Tuning a minibinder against a Pseudanabaena DNA polymerase beta domain

A phenylalanine next to a leucine on one target helix was the landmark of this site, a greasy patch near a strand and several charged side chains. The target was the DNA polymerase beta domain protein region from Pseudanabaena, and the binder was a 75-residue helical miniprotein.

Target sequence: MKPLTIEIPESLQQKLIEIANQSNVTVESFILGILDRAAEVPNHSIGTPLKTLIEIQNILTELKPELTDKYHVNQLGIFGSYARGDYNSASDIDILVEYAQKPSLFDLIELQQYLSDRLQMKVDLVTKDGLKPQIKEKILAEVIYL

Starting binder: SERALRIFLEFMRRLRDAALEGRISEEEFRRAMDEQFERILRENPDIDEQELFRLLYDNRGALRFIEEIVRILRQ

This is the structural model for those sequences.
Amino acid sequence: MKPLTIEIPESLQQKLIEIANQSNVTVESFILGILDRAAEVPNHSIGTPLKTLIEIQNILTELKPELTDKYHVNQLGIFGSYARGDYNSASDIDILVEYAQKPSLFDLIELQQYLSDRLQMKVDLVTKDGLKPQIKEKILAEVIYL
Amino acid sequence: SERALRIFLEFMRRLRDAALEGRISEEEFRRAMDEQFERILRENPDIDEQELFRLLYDNRGALRFIEEIVRILRQ
């Protein structure tokens, strides 16, 4: 069997080298580790590629009528690693939510579960009013509203 | 904190007993949970709302316990 060869874009190569150096491993060992973990997925449906920011935006945009009508969501935004573009397959998705009126505990639990199920990802749901003052300015500067 | 989560779990155990005995409705359960959430925040000013919410939804046991009680109440 001949070896598989792929070309990696220079910008991605630089990022992979930097990450591997931070972890004190060779870039080859780091890449093989990623590929080995990806190959360990036992379910045929789990072989699906990592969802991109655009795919997540499309899903959430399709959900907006129900989010407004059933879940009383006034505004929704993506922040964190997905908004910055530094996400990976293990990343949670950080979602900022604004309600039309103060949500109950169960409103928050139900929305978190609904979004997690529809995205097939762990959702870290944060209310705008629940943002700590120390990080609020940073998060609001990076958030991508839908 | 672990103390806040333990307080919630003990409270939920009492609500499950009440649900099994037919003493509360689902609406009463939801209201009681909201009131306990607010009480913990009021009595523990070091814990903010987002932190306490994460303690509940990141804990698989707590979420499964809530789902169990709702299931009982819908029978």

All structures and outcomes here came from computer predictions evaluated at the interface, not from measurements.

At the start, binder helices 2 and 3 covered most of that patch, target Leu105 and Phe106. Each round mutated the working design, meaning the best so far. Below, residues numbered up to 75 belong to the binder and higher ones to the target.

1. Round 1 made E49P and Q50N in helix 3. Glu49 had grazed Lys102, while Gln50 lay against Val126 and hydrogen-bonded to the Leu125 backbone. When it came to this pair, predicted binding got much better, and it became the working design. Pro49 rested on Gly130, and Asn50 kept Val126 while bonding to both the backbone and side chain of Thr127. The shorter amide probably suited the strand, and proline can stabilize a helix start, but their contributions were not separated.

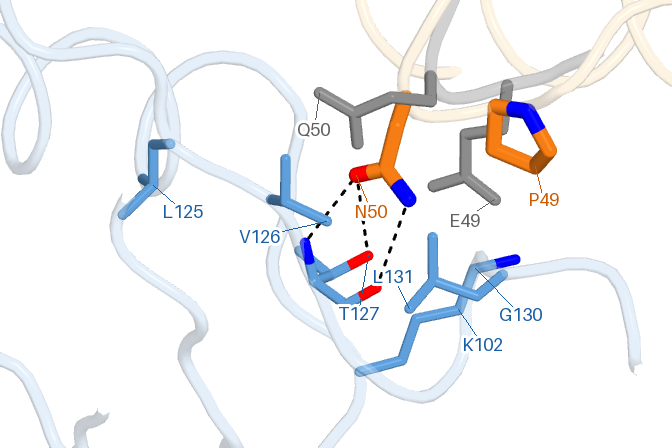
Q50N and E49P near target Val126, Thr127 and Gly130, with old side chains in gray, new ones in orange and target residues in blue. Only one of the repeated predictions is pictured each time, with dashes for its possible hydrogen bonds; some don't hold up in repeat predictions, and the text doesn't count them.

2. Next came E38Y and N50P. Glu38 had formed a salt bridge with Lys102, and Asn50 held Val126 and Thr127. Bottom line: far poorer predicted binding, so both were dropped. Tyr38 leaned on Lys102 and bonded to the Pro103 backbone, while Pro50 touched Val126 and Gly130. Proline has no polar side chain, and losing the Thr127 bonds was a likely cost.

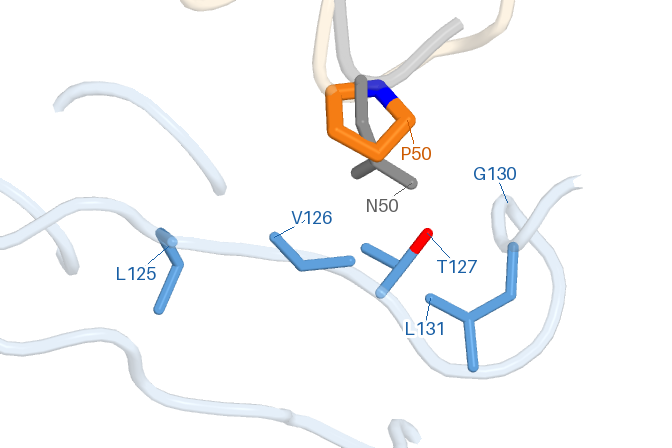
N50P beside target Val126, Thr127 and Gly130.

3. D58E and L63P changed an aspartate paired with Lys122 and a leucine that just brushed Ile109. The combination was predicted to be strongly unfavorable for binding and was discarded. Glu58 kept the salt bridge, while Pro63 had no stable contact. A proline distorting helix 4 seemed the likelier culprit.

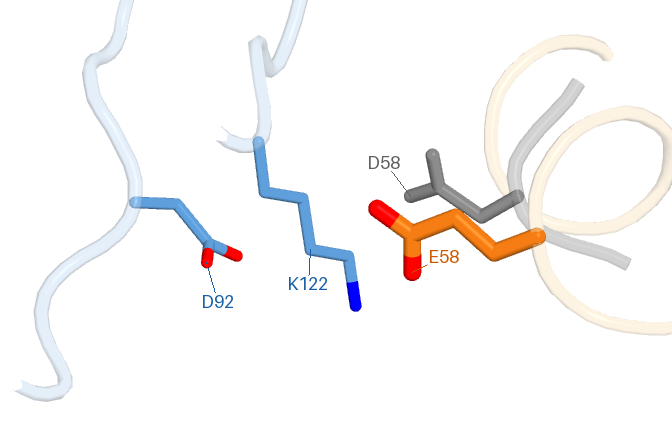
D58E near target Lys122 and Asp92, with the old binder overlaid on the new pose.

4. R30Q and Y57N replaced an arginine that touched Phe106 and paired with Glu110, and a tyrosine lying across Ile109, Gln112 and Gln113. After these mutations, predicted affinity was lower, and the working design stood. Gln30 kept Phe106 but lost the salt bridge, and Asn57 bonded to Gln112 and Asp124. Those bonds apparently could not make up for the missing ring and charge.

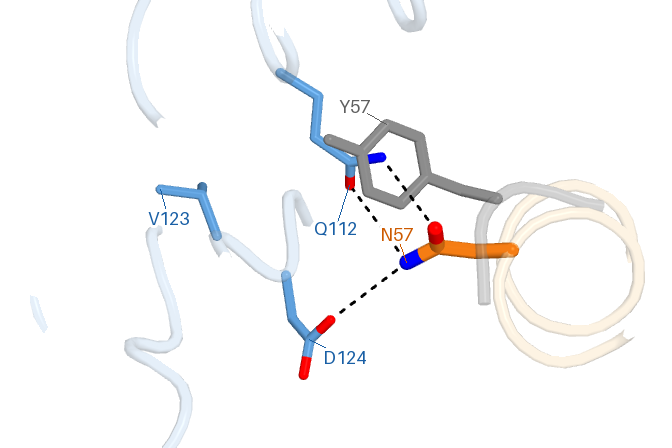
Y57N near target Gln112 and Asp124, with the old binder overlaid on the new pose.

5. F29M and Y57K swapped out Phe29, which sat against Phe106, and the same tyrosine. The predicted outcome was a large loss of affinity, and neither was kept. Met29 still reached Phe106, while Lys57 traded the tyrosine's contacts for a salt bridge to Asp124. As in round 4, broad aromatic coverage may have been worth more than a polar link, though both rounds carried a second mutation.

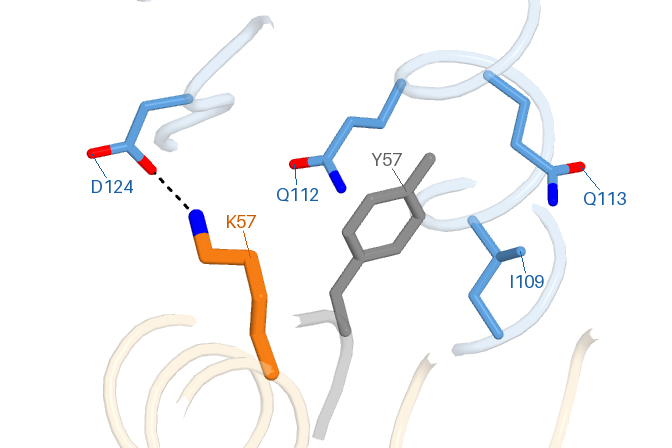
Y57K among target Ile109, Gln112, Gln113 and Asp124.

6. L63M alone changed the helix 4 leucine that only skimmed Ile109. The mutant was expected to bind more avidly than the working design, and took its place. Met63 settled against Ile109, probably because its longer, flexible side chain could reach that hydrophobic surface.

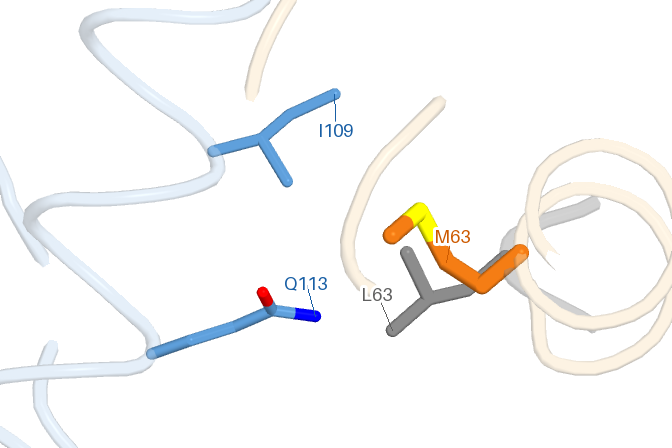
L63M near target Ile109 and Gln113.

7. N50M and E67Y altered the asparagine bonded to Thr127 and a glutamate in marginal contact with Gln113. As for this pair, modelled binding got worse, and it was set aside. Tyr67 bonded to Gln113, but Met50 touched only Gly130, which Pro49 no longer reached. Giving up the Thr127 bonds again looked costly.

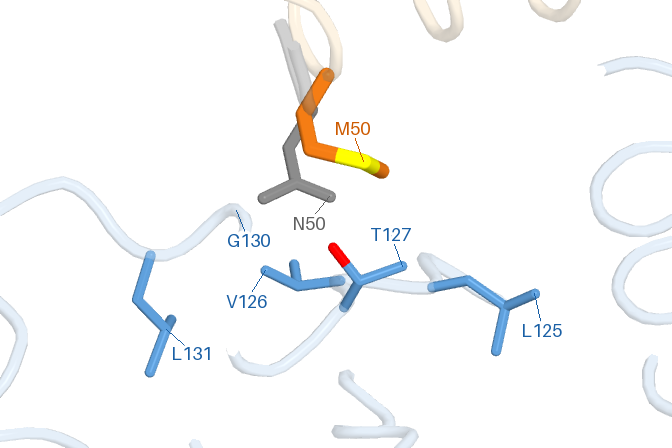
N50M near target Val126, Thr127 and Gly130.

8. R30M and F53L changed the arginine at Phe106 and Glu110, and a phenylalanine nestled among Leu105, Leu108, Ile109 and Gln112. The bottom line was much poorer predicted binding, so the working design stayed. Met30 retained only Phe106, and Leu53 only Leu108. Leucine probably underfilled the space, with the lost salt bridge a possible further penalty.

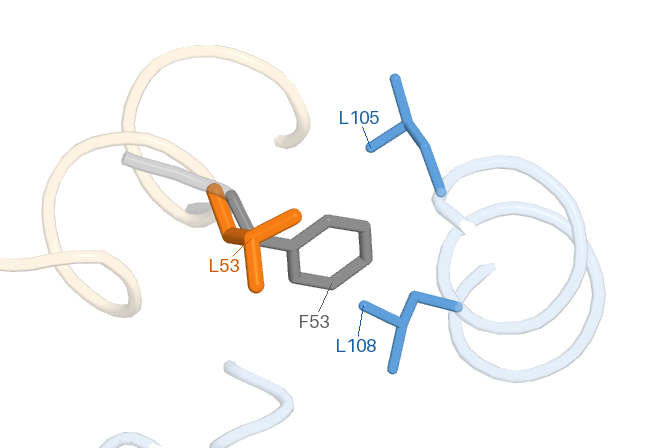
F53L near target Leu105 and Leu108, with the old binder overlaid on the new pose.

9. E38Q and D48S neutralized the glutamate paired with Lys102 and a loop aspartate resting against Lys132. Together they were computed to be favorable for binding, and both were carried forward. Gln38 hydrogen-bonded to Lys102, Ser48 stayed against Lys132, and Arg54 added contacts with Gln112, Asp124 and the Leu125 backbone. Helix 3 may have seated better, but the contacts did not clearly explain the gain.

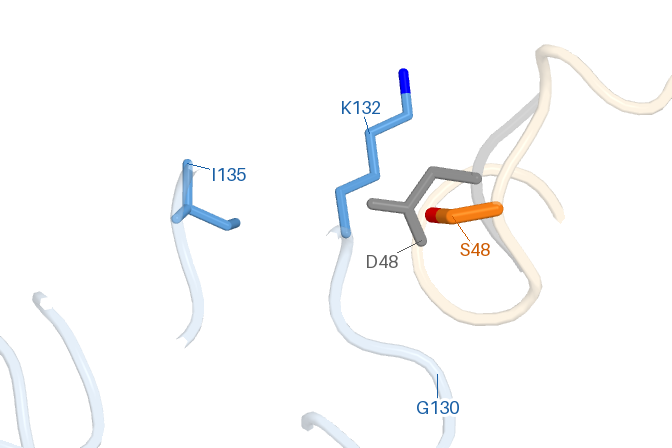
D48S near target Gly130, Lys132 and Ile135.

10. D58S and M63L changed an aspartate now only grazing Lys122 and the methionine on Ile109. After this pair, the computed affinity was lower, and it was rejected. Ser58 had no lasting contact, and Leu63 merely brushed Gln113. That fitted round 6, where methionine beat leucine, although Ser58 could have contributed.

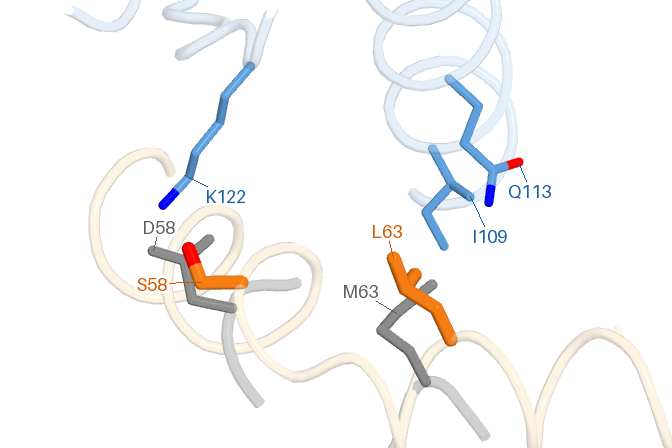
M63L and D58S near target Ile109, Gln113 and Lys122.

11. D34V replaced a helix 2 aspartate that touched Ser104 and hydrogen-bonded to the Leu105 backbone. The prediction was a large loss of affinity, so Asp34 stayed. Val34 touched Ser104 and Phe106 but lost the bond, and Phe29 came off Phe106. Aspartate had likely been capping an exposed backbone NH at the start of the target helix, which valine cannot do.

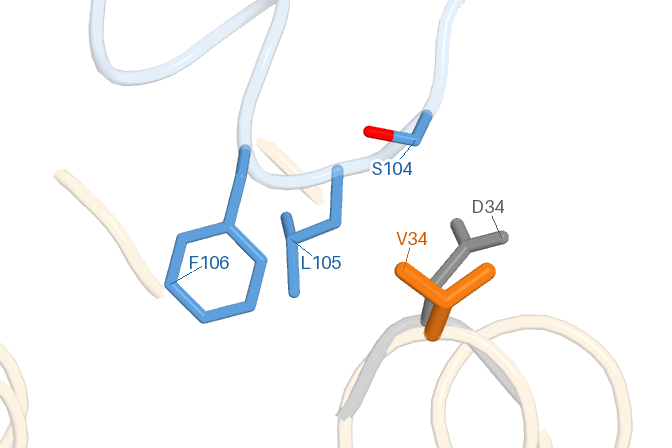
D34V beside target Ser104, Leu105 and Phe106.

12. M33L and N50L changed the methionine spanning Leu105 and Phe106, and the asparagine now bonded to Thr127 and Gly130. This mutant was expected to bind far less avidly than the working design and was dropped. Leu33 kept both partners. Leu50 touched Val126, Gly130 and Leu131 and made a backbone bond to Gly130, but lost Thr127, while Arg54 lost its salt bridge. Like proline and methionine, leucine seemed a poor substitute for the amide.

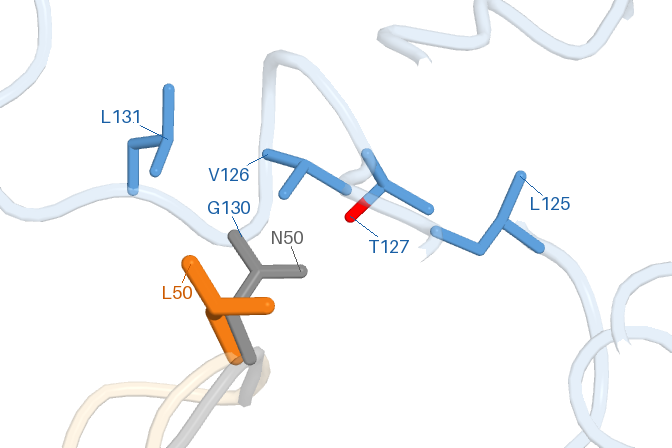
N50L among target Val126, Thr127, Gly130 and Leu131.

13. L56Y and M63Y put tyrosines where leucine had met Leu105 and methionine had met Ile109. When it came to these two, predicted binding got much worse, and neither was retained. Tyr56 still touched Leu105, Tyr63 left Ile109 to bond with Gln113, and Arg54 lost Gln112 and Asp124. The rings may have been too bulky.

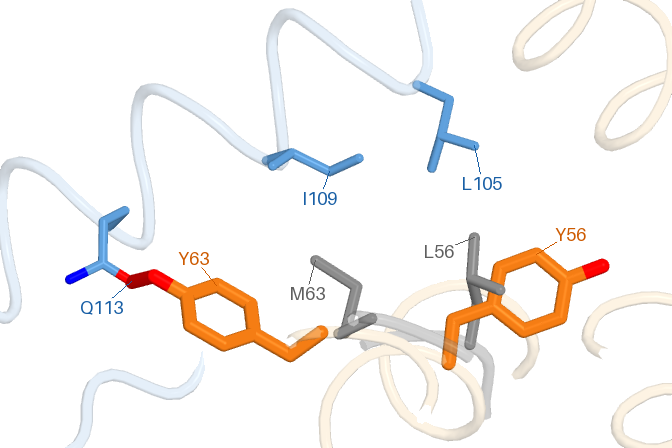
M63Y and L56Y near target Leu105, Ile109 and Gln113.

14. R54K changed the arginine contacting Gln112, Asp124 and the Leu125 backbone. Bottom line: predicted binding was essentially unaffected, and Arg54 remained. Lys54 kept only the Asp124 salt bridge and sat near the like charge of Lys122. A positive charge apparently sufficed, so arginine's extra bonds probably added little.

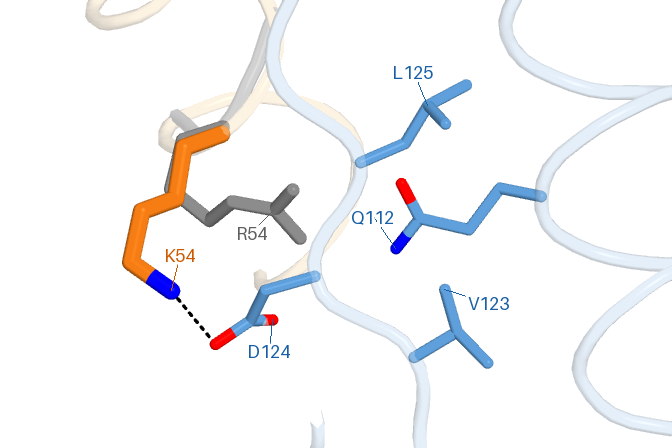
R54K near target Gln112, Asp124 and Leu125.

15. Q38M replaced the glutamine hydrogen-bonded to Lys102. It was modelled as roughly neutral for binding and was not adopted. Met38 lay against the lysine instead, suggesting that this position did not need a polar bond.

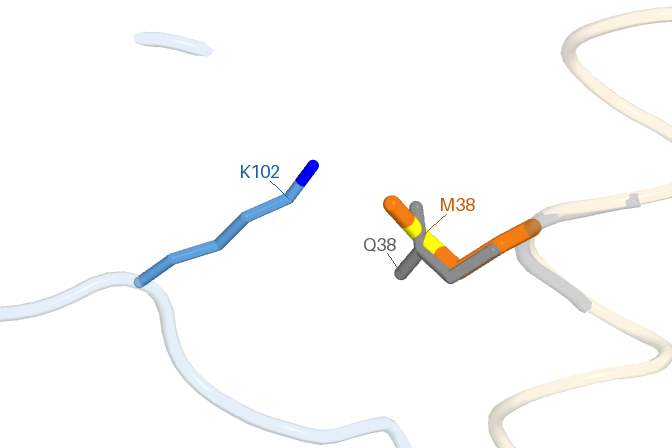
Q38M beside target Lys102.

16. L9I and G61E changed positions in helices 1 and 4 with no consistent target contact. After them, predicted affinity was about the same, and the working design stood. Neither new side chain engaged the target, which likely explained the indifference.

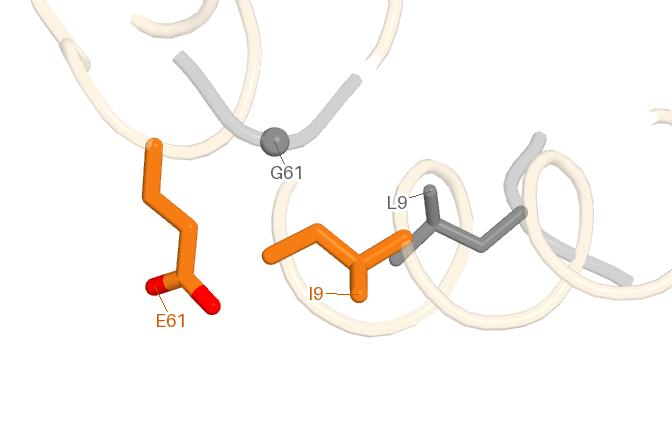
L9I and G61E, with no target residue close enough to be drawn.

The overall best came from round 9 and carried E38Q, D48S, E49P, Q50N and L63M. It was predicted to bind far better than the start, with a confidently modelled interface.

Final binder: SERALRIFLEFMRRLRDAALEGRISEEEFRRAMDEQFQRILRENPDISPNELFRLLYDNRGAMRFIEEIVRILRQ

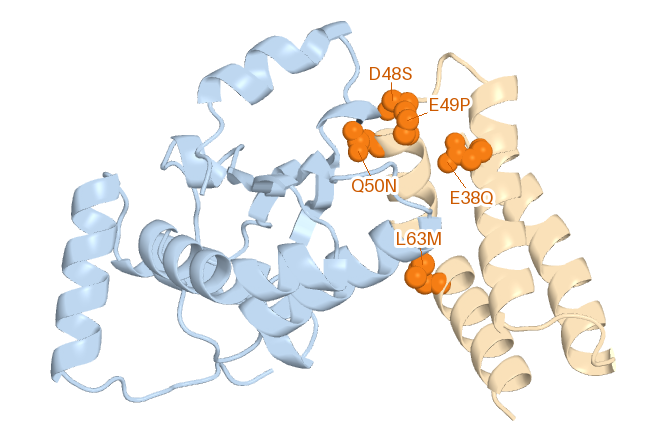
The final complex, target in pale blue and binder in pale orange, with side chains that differ from the start as orange spheres.

The predictions favored hydrophobic coverage of target Leu105, Phe106, Leu108 and Ile109. Binder Phe53 and Tyr57 supplied broad rings, supported by Phe29, Met33, Phe37, Leu56 and Ile66, and methionine at 63 reached Ile109. Around that patch, they favored short polar side chains aimed at backbone: Asp34 at Leu105, and Asn50, following Pro49, at Thr127. Designs keeping Arg30 opposite Glu110 fared better, either arginine or lysine served at 54 opposite Asp124, and 38 accepted glutamine or methionine.

The clearest thing to avoid was valine at 34. On the weaker evidence of paired mutations, the predictions also argued against nonpolar residues at 50, giving up the rings at 53 or 57, proline at 63, and tyrosines at 56 and 63.